Biochemist: The target is a secreted endonuclease from Legionella, and the binder is a 92-residue minibinder. Every structure and binding effect we discuss is computed, not measured.
Target sequence: MLRFVVMAWAMFMLNSCAAHDERYYRLNPPELIDVMKACPEKQPRHLSCDELKPVFAEVSQMAYQLQINPQRFGSRILSLQEELGKQQALLEQNPNQPQLAADIEKKQQQLAELLAIVRWLEAPEG
Starting binder sequence: SEEVKKELRKYDRKPNKLLRKIYKAKEKLEKAGGEDEEIEKEIEKLAEEFEKTDKELKEELEKNYPGEDSSEKSDIEFLSDLRKNTLKKLLN

Computed backbone of the complex, before any changes:
């Protein structure tokens, strides 16, 4: 019981203090869309509308790719998952591999971004 | 096993091609002002063919992977669900 309360507080504190950077919006397409709809009349707090335009273009392109070819999009997800599994096993065998660890981190970010697009597509329209 | 994988790939390819055709027909419908009987009929026909193809895939999947938990079955089901959800959004 105490363990769960401490974890919940830590997660809440980190989320409450974090600025909404480019990474945040790549992982939260509905919020990115809402912010961009209000541009240019309302500027977001930590990033300008001009700074978010290329992020919006990239996220929109990924959403488009999912819509026109979900098999290819899904295959990228499955391929990244398979590659990550192999790389994580290699890192477990020999943990002191800074390039491998960096490659894993990059692929984890790519995977998270693709999955965010999938969740957005699968969300009910309100 | 290898021949089963080839056959299942054929089933993935056809519904993906149908979905792309539906997407293009939706673009044509929007250019025509959102209402066009010929285009709407084409979309309906393609969606029916997609449903038939998806049903055939699910039947083949149960035949070749009876029981549960192979990573190949899980991967095929993930792609199938992704296509179906994409179609649902496209038709709404």
């Amino acid at each position: 019981m105490l363990r769960f309360v401490v974890m919940a507080w830590a997660m809440f504190m980190l989320n409450s203090c974090a600025a909404h950077d480019e990474r945040y919006y790549r992982l939260n397409p509905p919020e990115l869309i809402d912010v961009m709809k209000a541009c240019p009349e309302k500027q977001p707090r930590h990033l300008s509308c001009d700074e978010l335009k290329p992020v919006f273009a990239e996220v929109s392109q990924m959403a488009y790719q999912l819509q026109i070819n979900p098999q290819r999009f899904g295959s990228r997800i499955l391929s990244l998952q398979e590659e990550l599994g192999k790389q994580q096993a290699l890192l477990e065998q020999n943990p002191n591999q800074p390039q491998l660890a960096a490659d894993i981190e990059k692929k984890q970010q790519q995977l998270a971004e693709l999955l965010a697009i999938v969740r957005w597509l699968e969300a009910p329209e309100g | 096993s290898e021949e089963v994988k080839k056959e299942l790939r054929k089933y993935d390819r056809k519904p993906n091609k149908l979905l792309r055709k539906i997407y293009k027909a939706k673009e044509k419908l929007e250019k025509a002002g959102g209402e066009d009987e010929e285009i709407e009929k084409e979309i309906e026909k393609l969606a029916e063919e997609f449903e038939k193809t998806d049903k055939e895939l699910k039947e083949e999947l149960e035949k070749n992977y009876p029981g549960e938990d192979s990573s190949e079955k899980s991967d095929i089901e993930f792609l199938s669900d992704l296509r179906k959800n994409t179609l649902k959004k496209l038709l709404n």
The first candidate joins K24R + T86V. K24, on the binder's helix 1, has no steady target contact. T86, on helix 3, touches target residues Q67 and P70. Is the K24R + T86V variant worth synthesizing if my goal is tighter predicted binding?

Structural biologist: Yes, likely worth it: the pair is predicted to bind more tightly, so both swaps enter the baseline. V86 keeps Q67 and P70 and adds the target's L66. Valine is less polar than threonine, which probably suits L66 and P70. R24 still touches nothing steadily, but the two swaps weren't separated.

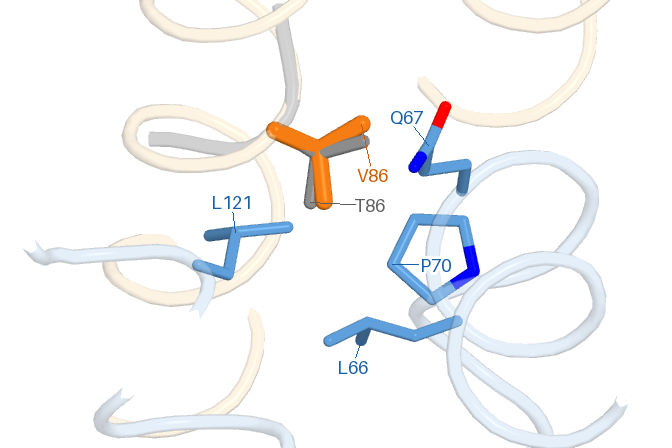
Close-up of T86V, with the old side chain in gray, the new one in orange and target residues L66, Q67, P70 and L121 in blue. Throughout, dashed lines are the polar contacts of just the one model drawn; some don't hold up in repeat predictions, and the text doesn't count them.

Biochemist: Next is Y23E + L82F. On helix 1, Y23 touches the target's Y64, Q67 and I68. On helix 3, L82 sits against L66, P70 and V118. Had the designers chosen this pair, would the binder have held onto the target more firmly?

Structural biologist: No, far less firmly, by prediction. The model can't settle on a docked arrangement, so there are no new contacts to read. E23 puts a negative charge where an aromatic ring met I68, a plausible problem, but F82 could be at fault too. The baseline stays.

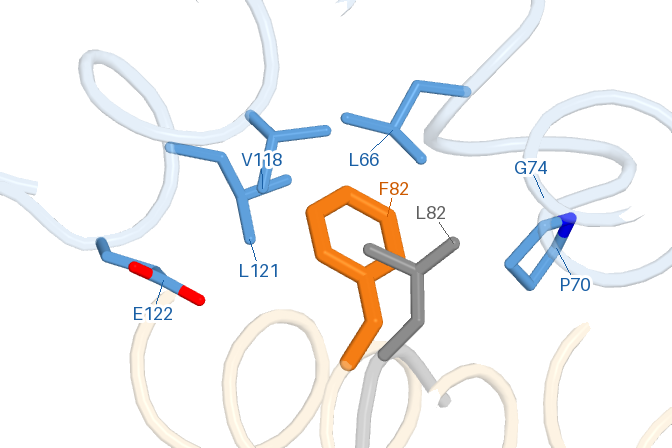
Close-up of L82F, the variant laid onto the earlier design's pose, with target residues L66, P70, G74, V118, L121 and E122.

Biochemist: Then take position 82 alone, with L82W. The leucine still touches L66, P70 and V118. How would L82W change the binder's engagement with the target?

Structural biologist: It is predicted to weaken engagement severely, and again no reliable docked pose emerges. Tryptophan is much larger than leucine, so the likeliest reading is that the space beside L66, P70 and V118 can't take it. The baseline keeps L82.

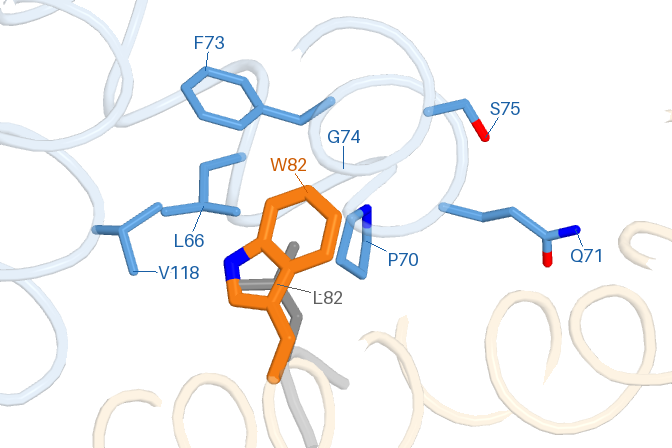
Close-up of L82W, the variant laid onto the earlier design's pose, with target residues L66, P70, Q71, F73, G74, S75 and V118.

Biochemist: The next candidate is R83Q + L90Y, both on helix 3. R83 touches the target's P70, while L90 only grazes Q67. Is this one worth synthesizing for a better predicted affinity?

Structural biologist: No, it is predicted to bind less well, so neither swap is kept. Yet Q83 still touches P70, and Y90 gains a modelled hydrogen bond to the backbone of Q67. The contacts don't explain the loss. They do show that an added hydrogen bond needn't bring a better prediction.

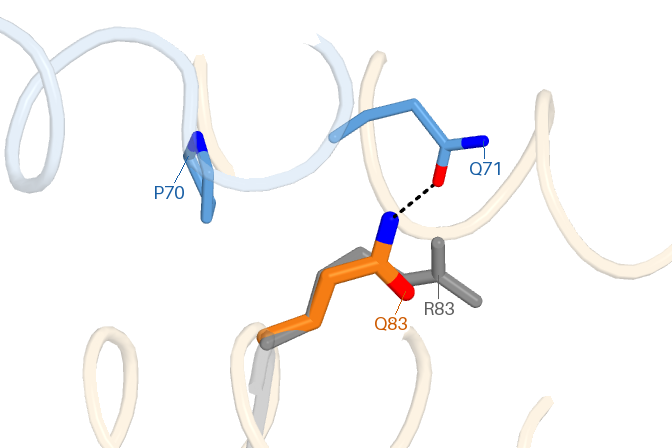
Close-up of R83Q, with target residues P70 and Q71.

Biochemist: Now F78Y + R83H, again on helix 3. F78 lies against the target's G74, I77 and L78, and R83 against P70. Would the binder have held on more firmly with this pair?

Structural biologist: No, much less firmly, according to the prediction, and the docked pose is lost. Tyrosine adds a polar hydroxyl to a ring that faces I77 and L78, which may be costly. H83 changes at the same time, so the blame can't be assigned. The baseline is unchanged.

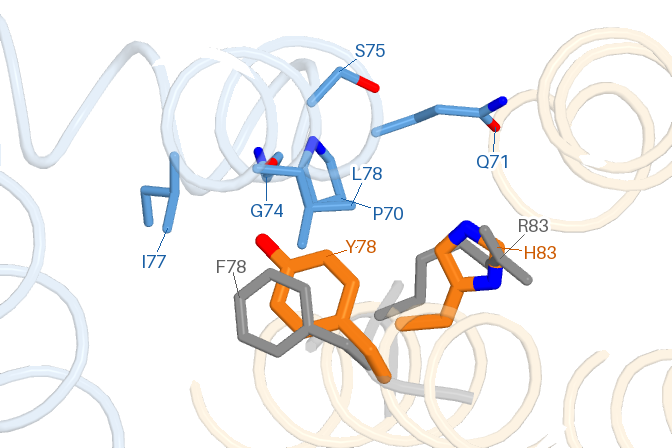
Close-up of F78Y and R83H, the variant laid onto the earlier design's pose, with target residues P70, Q71, G74, S75, I77 and L78.

Biochemist: Back to helix 1 for L19F + Y23K. L19 touches the target's P70, and Y23 touches Y64, Q67 and I68. How would the pair change engagement?

Structural biologist: It is predicted to strengthen engagement, so F19 and K23 join the baseline. F19 stays on P70, while K23 keeps only I68. Elsewhere, R83 loses P70 and N85 loses E122. The larger, aromatic F19 may cover P70 better, but a paired change can't say which swap helps.

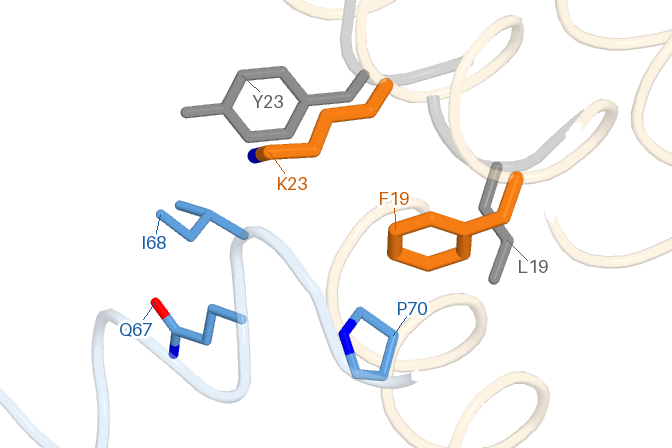
Close-up of Y23K and L19F, the old binder laid onto the new pose, with target residues Q67, I68 and P70.

Biochemist: K5R is also on helix 1. K5 only grazes the target's E82. Is K5R worth synthesizing?

Structural biologist: Probably not; predicted binding looks unchanged, and K5 stays. R5 makes no steady contact, although N16 gains a hydrogen bond to Q71 and R83 regains P70. Both side chains carry a positive charge, so a small effect is unsurprising.

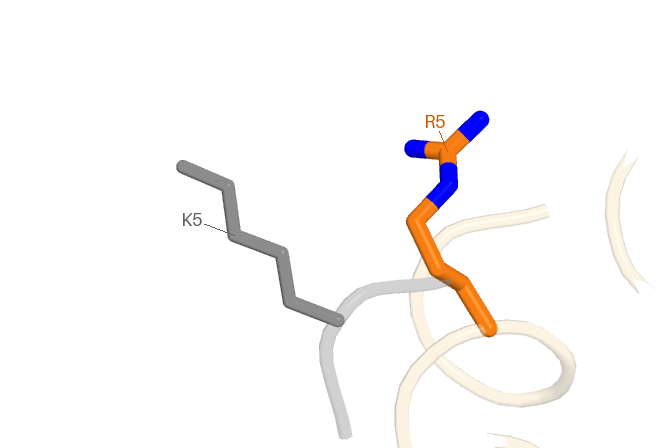
Close-up of K5R, the old binder laid onto the new pose, with no target residue close enough to be drawn.

Biochemist: What about D12L? In this baseline D12, on helix 1, contacts the target's Q71 and hydrogen-bonds to it. Would leucine have made the binder hold more firmly?

Structural biologist: No, far less firmly, on the model's estimate, with no dependable pose left. Leucine can't hydrogen-bond through its side chain, so it is probably a poor partner for the polar Q71. D12 remains in the baseline.

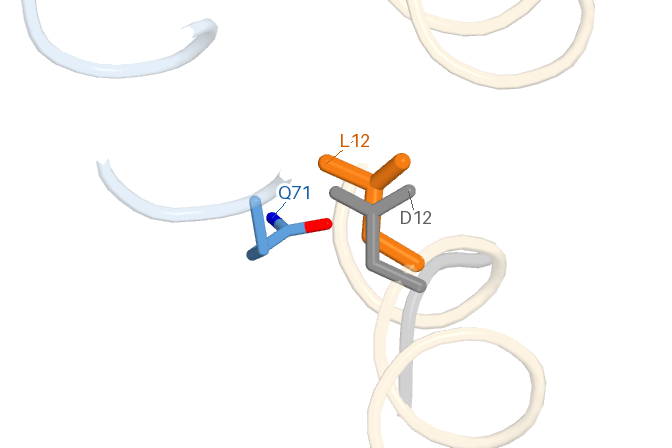
Close-up of D12L, the variant laid onto the earlier design's pose, with target residue Q71.

Biochemist: The next candidate is F19K + L79G. F19, on helix 1, touches P70; L79, on helix 3, touches the target's G74 and L78. How would engagement change?

Structural biologist: It is predicted to weaken drastically, and the pose can't be trusted. Both swaps give up a large nonpolar side chain at a nonpolar contact, a likely cause, though their shares can't be separated. F19 and L79 stay.

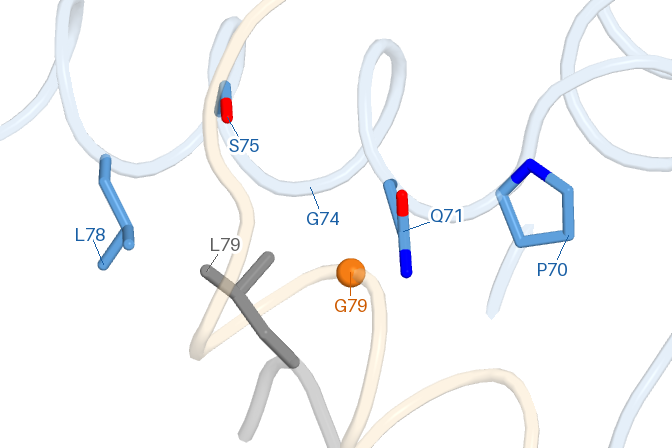
Close-up of L79G, with target residues P70, Q71, G74, S75 and L78.

Biochemist: V86Y revisits helix 3. V86 now touches the target's L66, Q67, P70 and L121. Is the tyrosine worth synthesizing if I want a stronger predicted hold?

Structural biologist: No, its predicted binding is far weaker. Y86 keeps P70 and L121 but loses L66 and Q67. Tyrosine is bigger and more polar than valine, and likely fits this spot poorly. The baseline keeps V86.

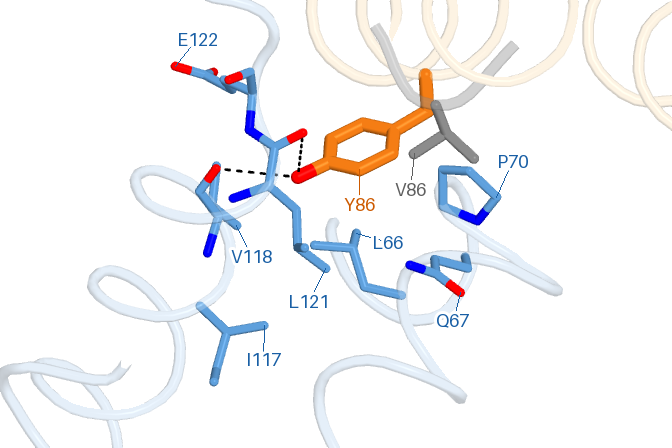
Close-up of V86Y, with target residues L66, Q67, P70, I117, V118, L121 and E122.

Biochemist: K23Y would put the original tyrosine back on helix 1, now beside F19. K23 touches only the target's I68. Would the binder hold on more firmly?

Structural biologist: Yes, more firmly, by prediction, and Y23 enters the baseline. It touches Q67 as well as I68. K5 also forms a salt bridge with E82, R83 returns to P70, and N85 to E122. An aromatic ring probably covers I68 better than a charged lysine. There is a bonus: this baseline differs from the one before L19F + Y23K only by F19, so L19F is itself predicted to help.

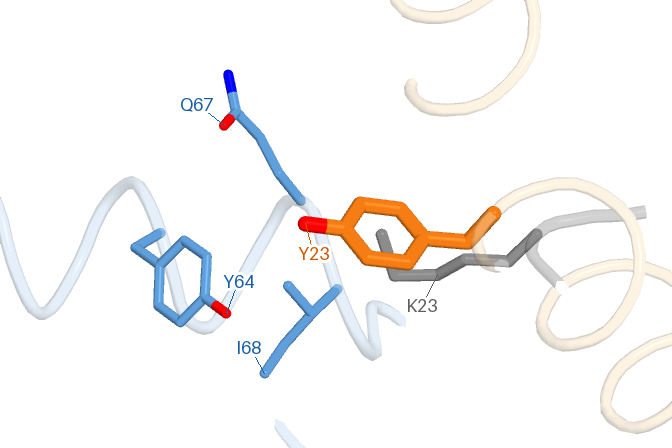
Close-up of K23Y, with target residues Y64, Q67 and I68.

Biochemist: Now K5R + D75N. K5 has its salt bridge to the target's E82, and D75, on helix 3, touches L78. How would the pair change engagement?

Structural biologist: It is predicted to leave engagement about unchanged, so neither swap is adopted. N75 still touches L78, while R5 loses the salt bridge. That bridge therefore seems to contribute little, unless N75 is offsetting its loss.

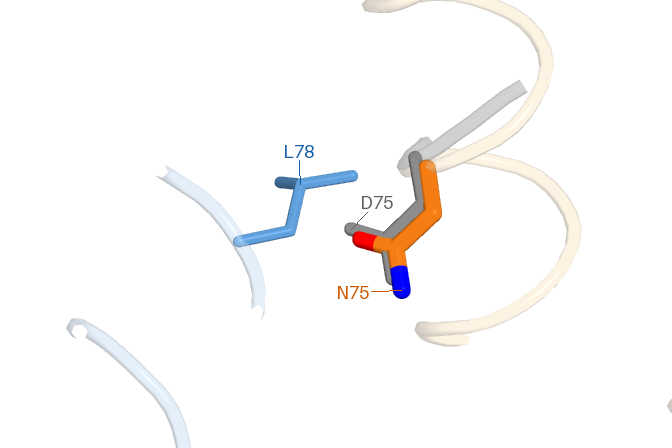
Close-up of D75N, with target residue L78.

Biochemist: D12Q tries a different side chain at position 12 of helix 1, where D12 touches the target's Q71. Is it worth synthesizing?

Structural biologist: Probably not; binding is predicted to stay about the same, and D12 is retained. Q12 only grazes Q71, and the salt bridge from K5 to E82 disappears. Glutamine is uncharged but still polar, which may be why it is tolerated.

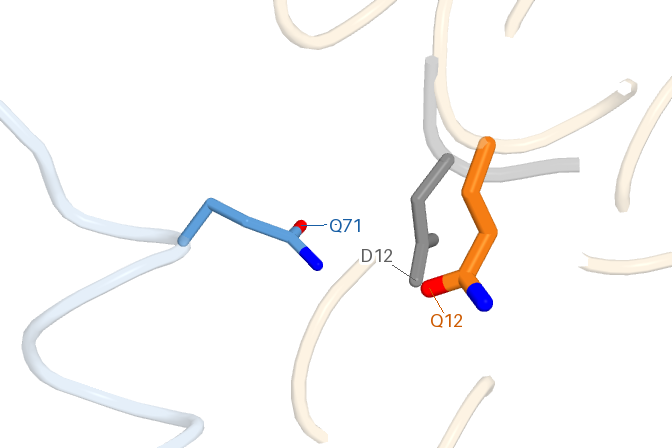
Close-up of D12Q, with target residue Q71.

Biochemist: Next, P15G + D75N. P15, on helix 1, has no steady target contact; D75, on helix 3, touches L78. Would the binder have held on more firmly?

Structural biologist: No, about as firmly as before, by prediction, so the baseline stands. G15 touches nothing steadily and N75 keeps L78. Three contacts fade elsewhere: K5 with E82, D12 with Q71, and Y23 with Q67. The unchanged ranking isn't explained by those losses.

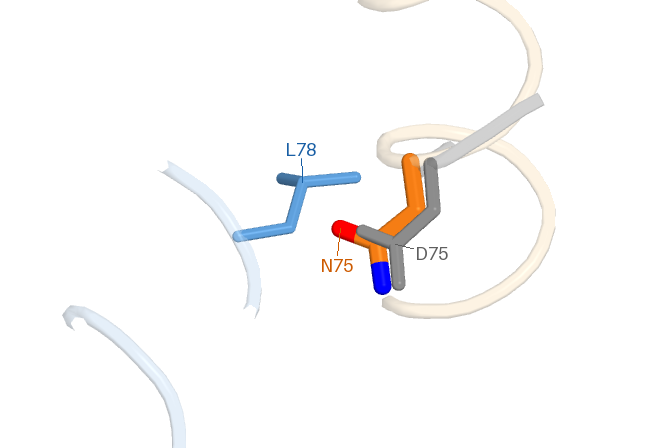
Close-up of D75N, with target residue L78.

Biochemist: Y23V + D75F changes both helices. Y23 touches the target's Q67 and I68, and D75 touches L78. How would engagement change?

Structural biologist: It is predicted to weaken greatly, with no credible docked pose. V23 loses the aromatic ring and much of the size, while F75 swaps a small charged group for a large nonpolar one. Either could be responsible. The baseline keeps Y23 and D75.

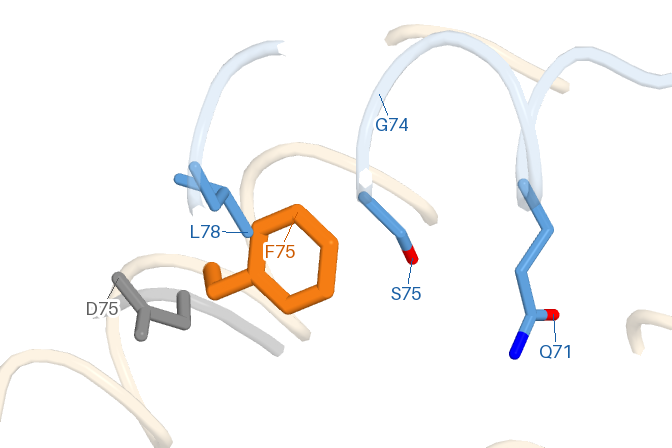
Close-up of D75F, the variant laid onto the earlier design's pose, with target residues Q71, G74, S75 and L78.

Biochemist: F78V tests position 78 of helix 3 on its own. F78 touches G74, I77 and L78 on the target. Is it worth synthesizing?

Structural biologist: No, the model predicts a much weaker hold, and the pose again becomes unreliable. Valine is nonpolar too, so the likely shortfall is size: it can't cover as much of I77 and L78. F78 stays.

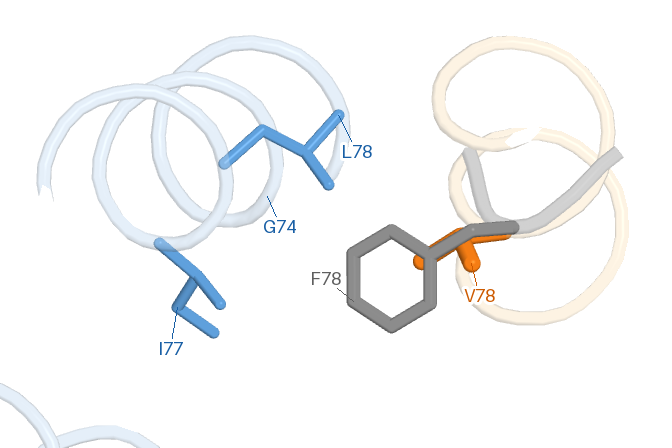
Close-up of F78V, the variant laid onto the earlier design's pose, with target residues G74, I77 and L78.

Biochemist: D75N now comes alone, on helix 3, with D75 against the target's L78. Would this single swap give a firmer hold?

Structural biologist: No, about as firm as before, the model suggests. N75 keeps the L78 contact. The two side chains are similar in size, and nonpolar L78 probably gains little from the charge. D75 remains.

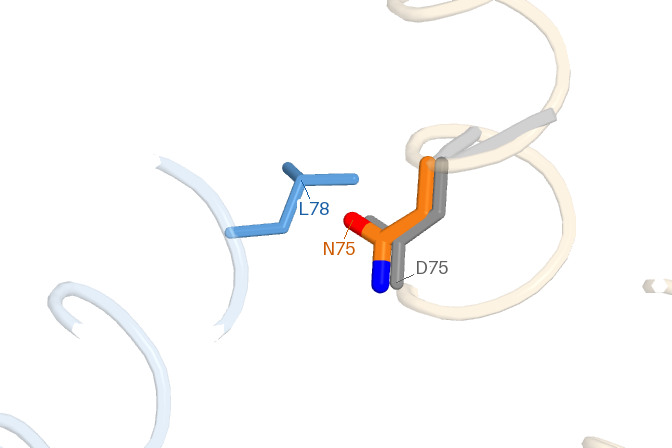
Close-up of D75N, with target residue L78.

Biochemist: N92S alters the binder's C-terminal residue, in a loop with no steady target contact. How would it change engagement?

Structural biologist: Predicted engagement is essentially unchanged, and the baseline keeps N92. S92 makes no steady contact either, which fits the flat result.

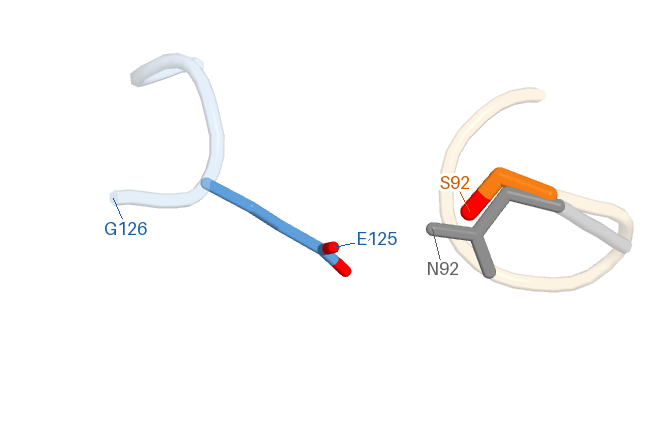
Close-up of N92S, with target residues E125 and G126.

Biochemist: Next comes D12S + N16P on helix 1. Both D12 and N16 touch the target's Q71. Is the pair worth synthesizing for a gain in predicted binding?

Structural biologist: No, the prediction is for weaker binding. S12 merely brushes N69 and Q71, and P16 brushes I68 and N69. K89 also loses its hydrogen bond to the backbone of A123. Serine is smaller than aspartate, so weaker reach toward Q71 is plausible, but the swaps aren't separated. The baseline stands.

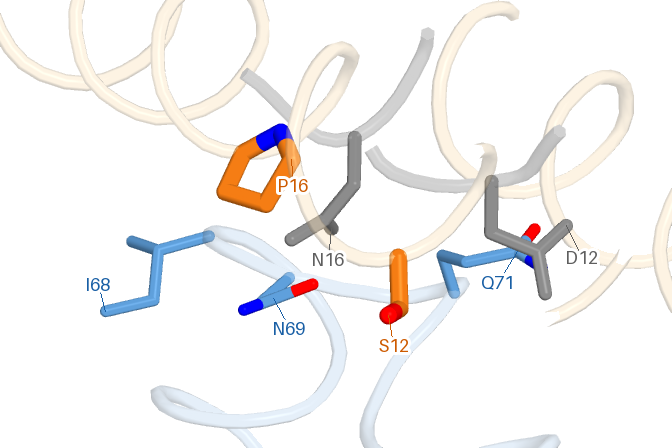
Close-up of D12S and N16P, the old binder laid onto the new pose, with target residues I68, N69 and Q71.

Biochemist: So which design finishes as the overall best?

Structural biologist: The baseline set by K23Y. It differs from the start by L19F, K24R and T86V, and is predicted to bind far better.
Final binder sequence: SEEVKKELRKYDRKPNKLFRKIYRAKEKLEKAGGEDEEIEKEIEKLAEEFEKTDKELKEELEKNYPGEDSSEKSDIEFLSDLRKNVLKKLLN

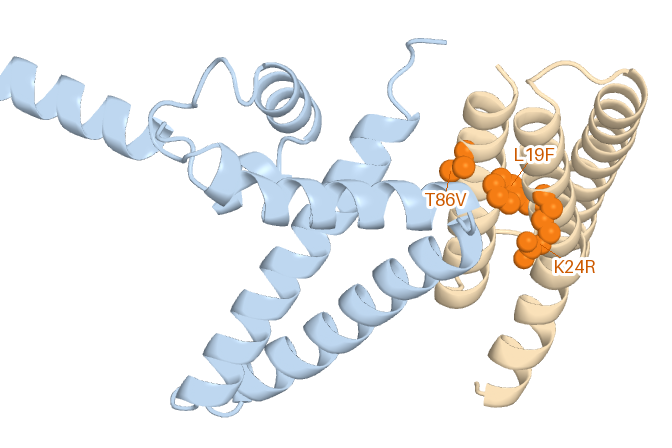
The whole final complex, with the target in pale blue, the binder in pale orange and the side chains that differ from the start as orange spheres.

Biochemist: What does this target want from a binder, then?

Structural biologist: The predictions favor two helices offering mostly nonpolar side chains, with polar ones at the edges. On helix 3, keep leucine at 82 against L66, P70 and V118; tryptophan is predicted to fail there. Keep phenylalanine at 78 against G74, I77 and L78, since valine falls well short and tyrosine fails in a pair. Valine suits 86, among L66, Q67, P70 and L121, where tyrosine does badly. Leucine at 79 touches G74 and L78, but its importance rests on a paired swap. Position 75, beside L78, accepts aspartate or asparagine; phenylalanine is doubtful, having been tried only alongside Y23V.

On helix 1, the predictions favor phenylalanine at 19 against P70 and tyrosine at 23 against Q67 and I68, where tyrosine beats lysine. Position 12, facing Q71, accepts aspartate or glutamine but not leucine.

Arginine at 83 is the safer choice near P70 and Q71, though its replacements were only tried in pairs. N85 and K89, near E122 and the A123 backbone, were never swapped directly, so their value is inferred from contacts alone. Above all, avoid oversized side chains at 82 and 86, lost bulk at 78, and leucine at 12. And don't just count contacts: some came or went here with no predicted change in binding.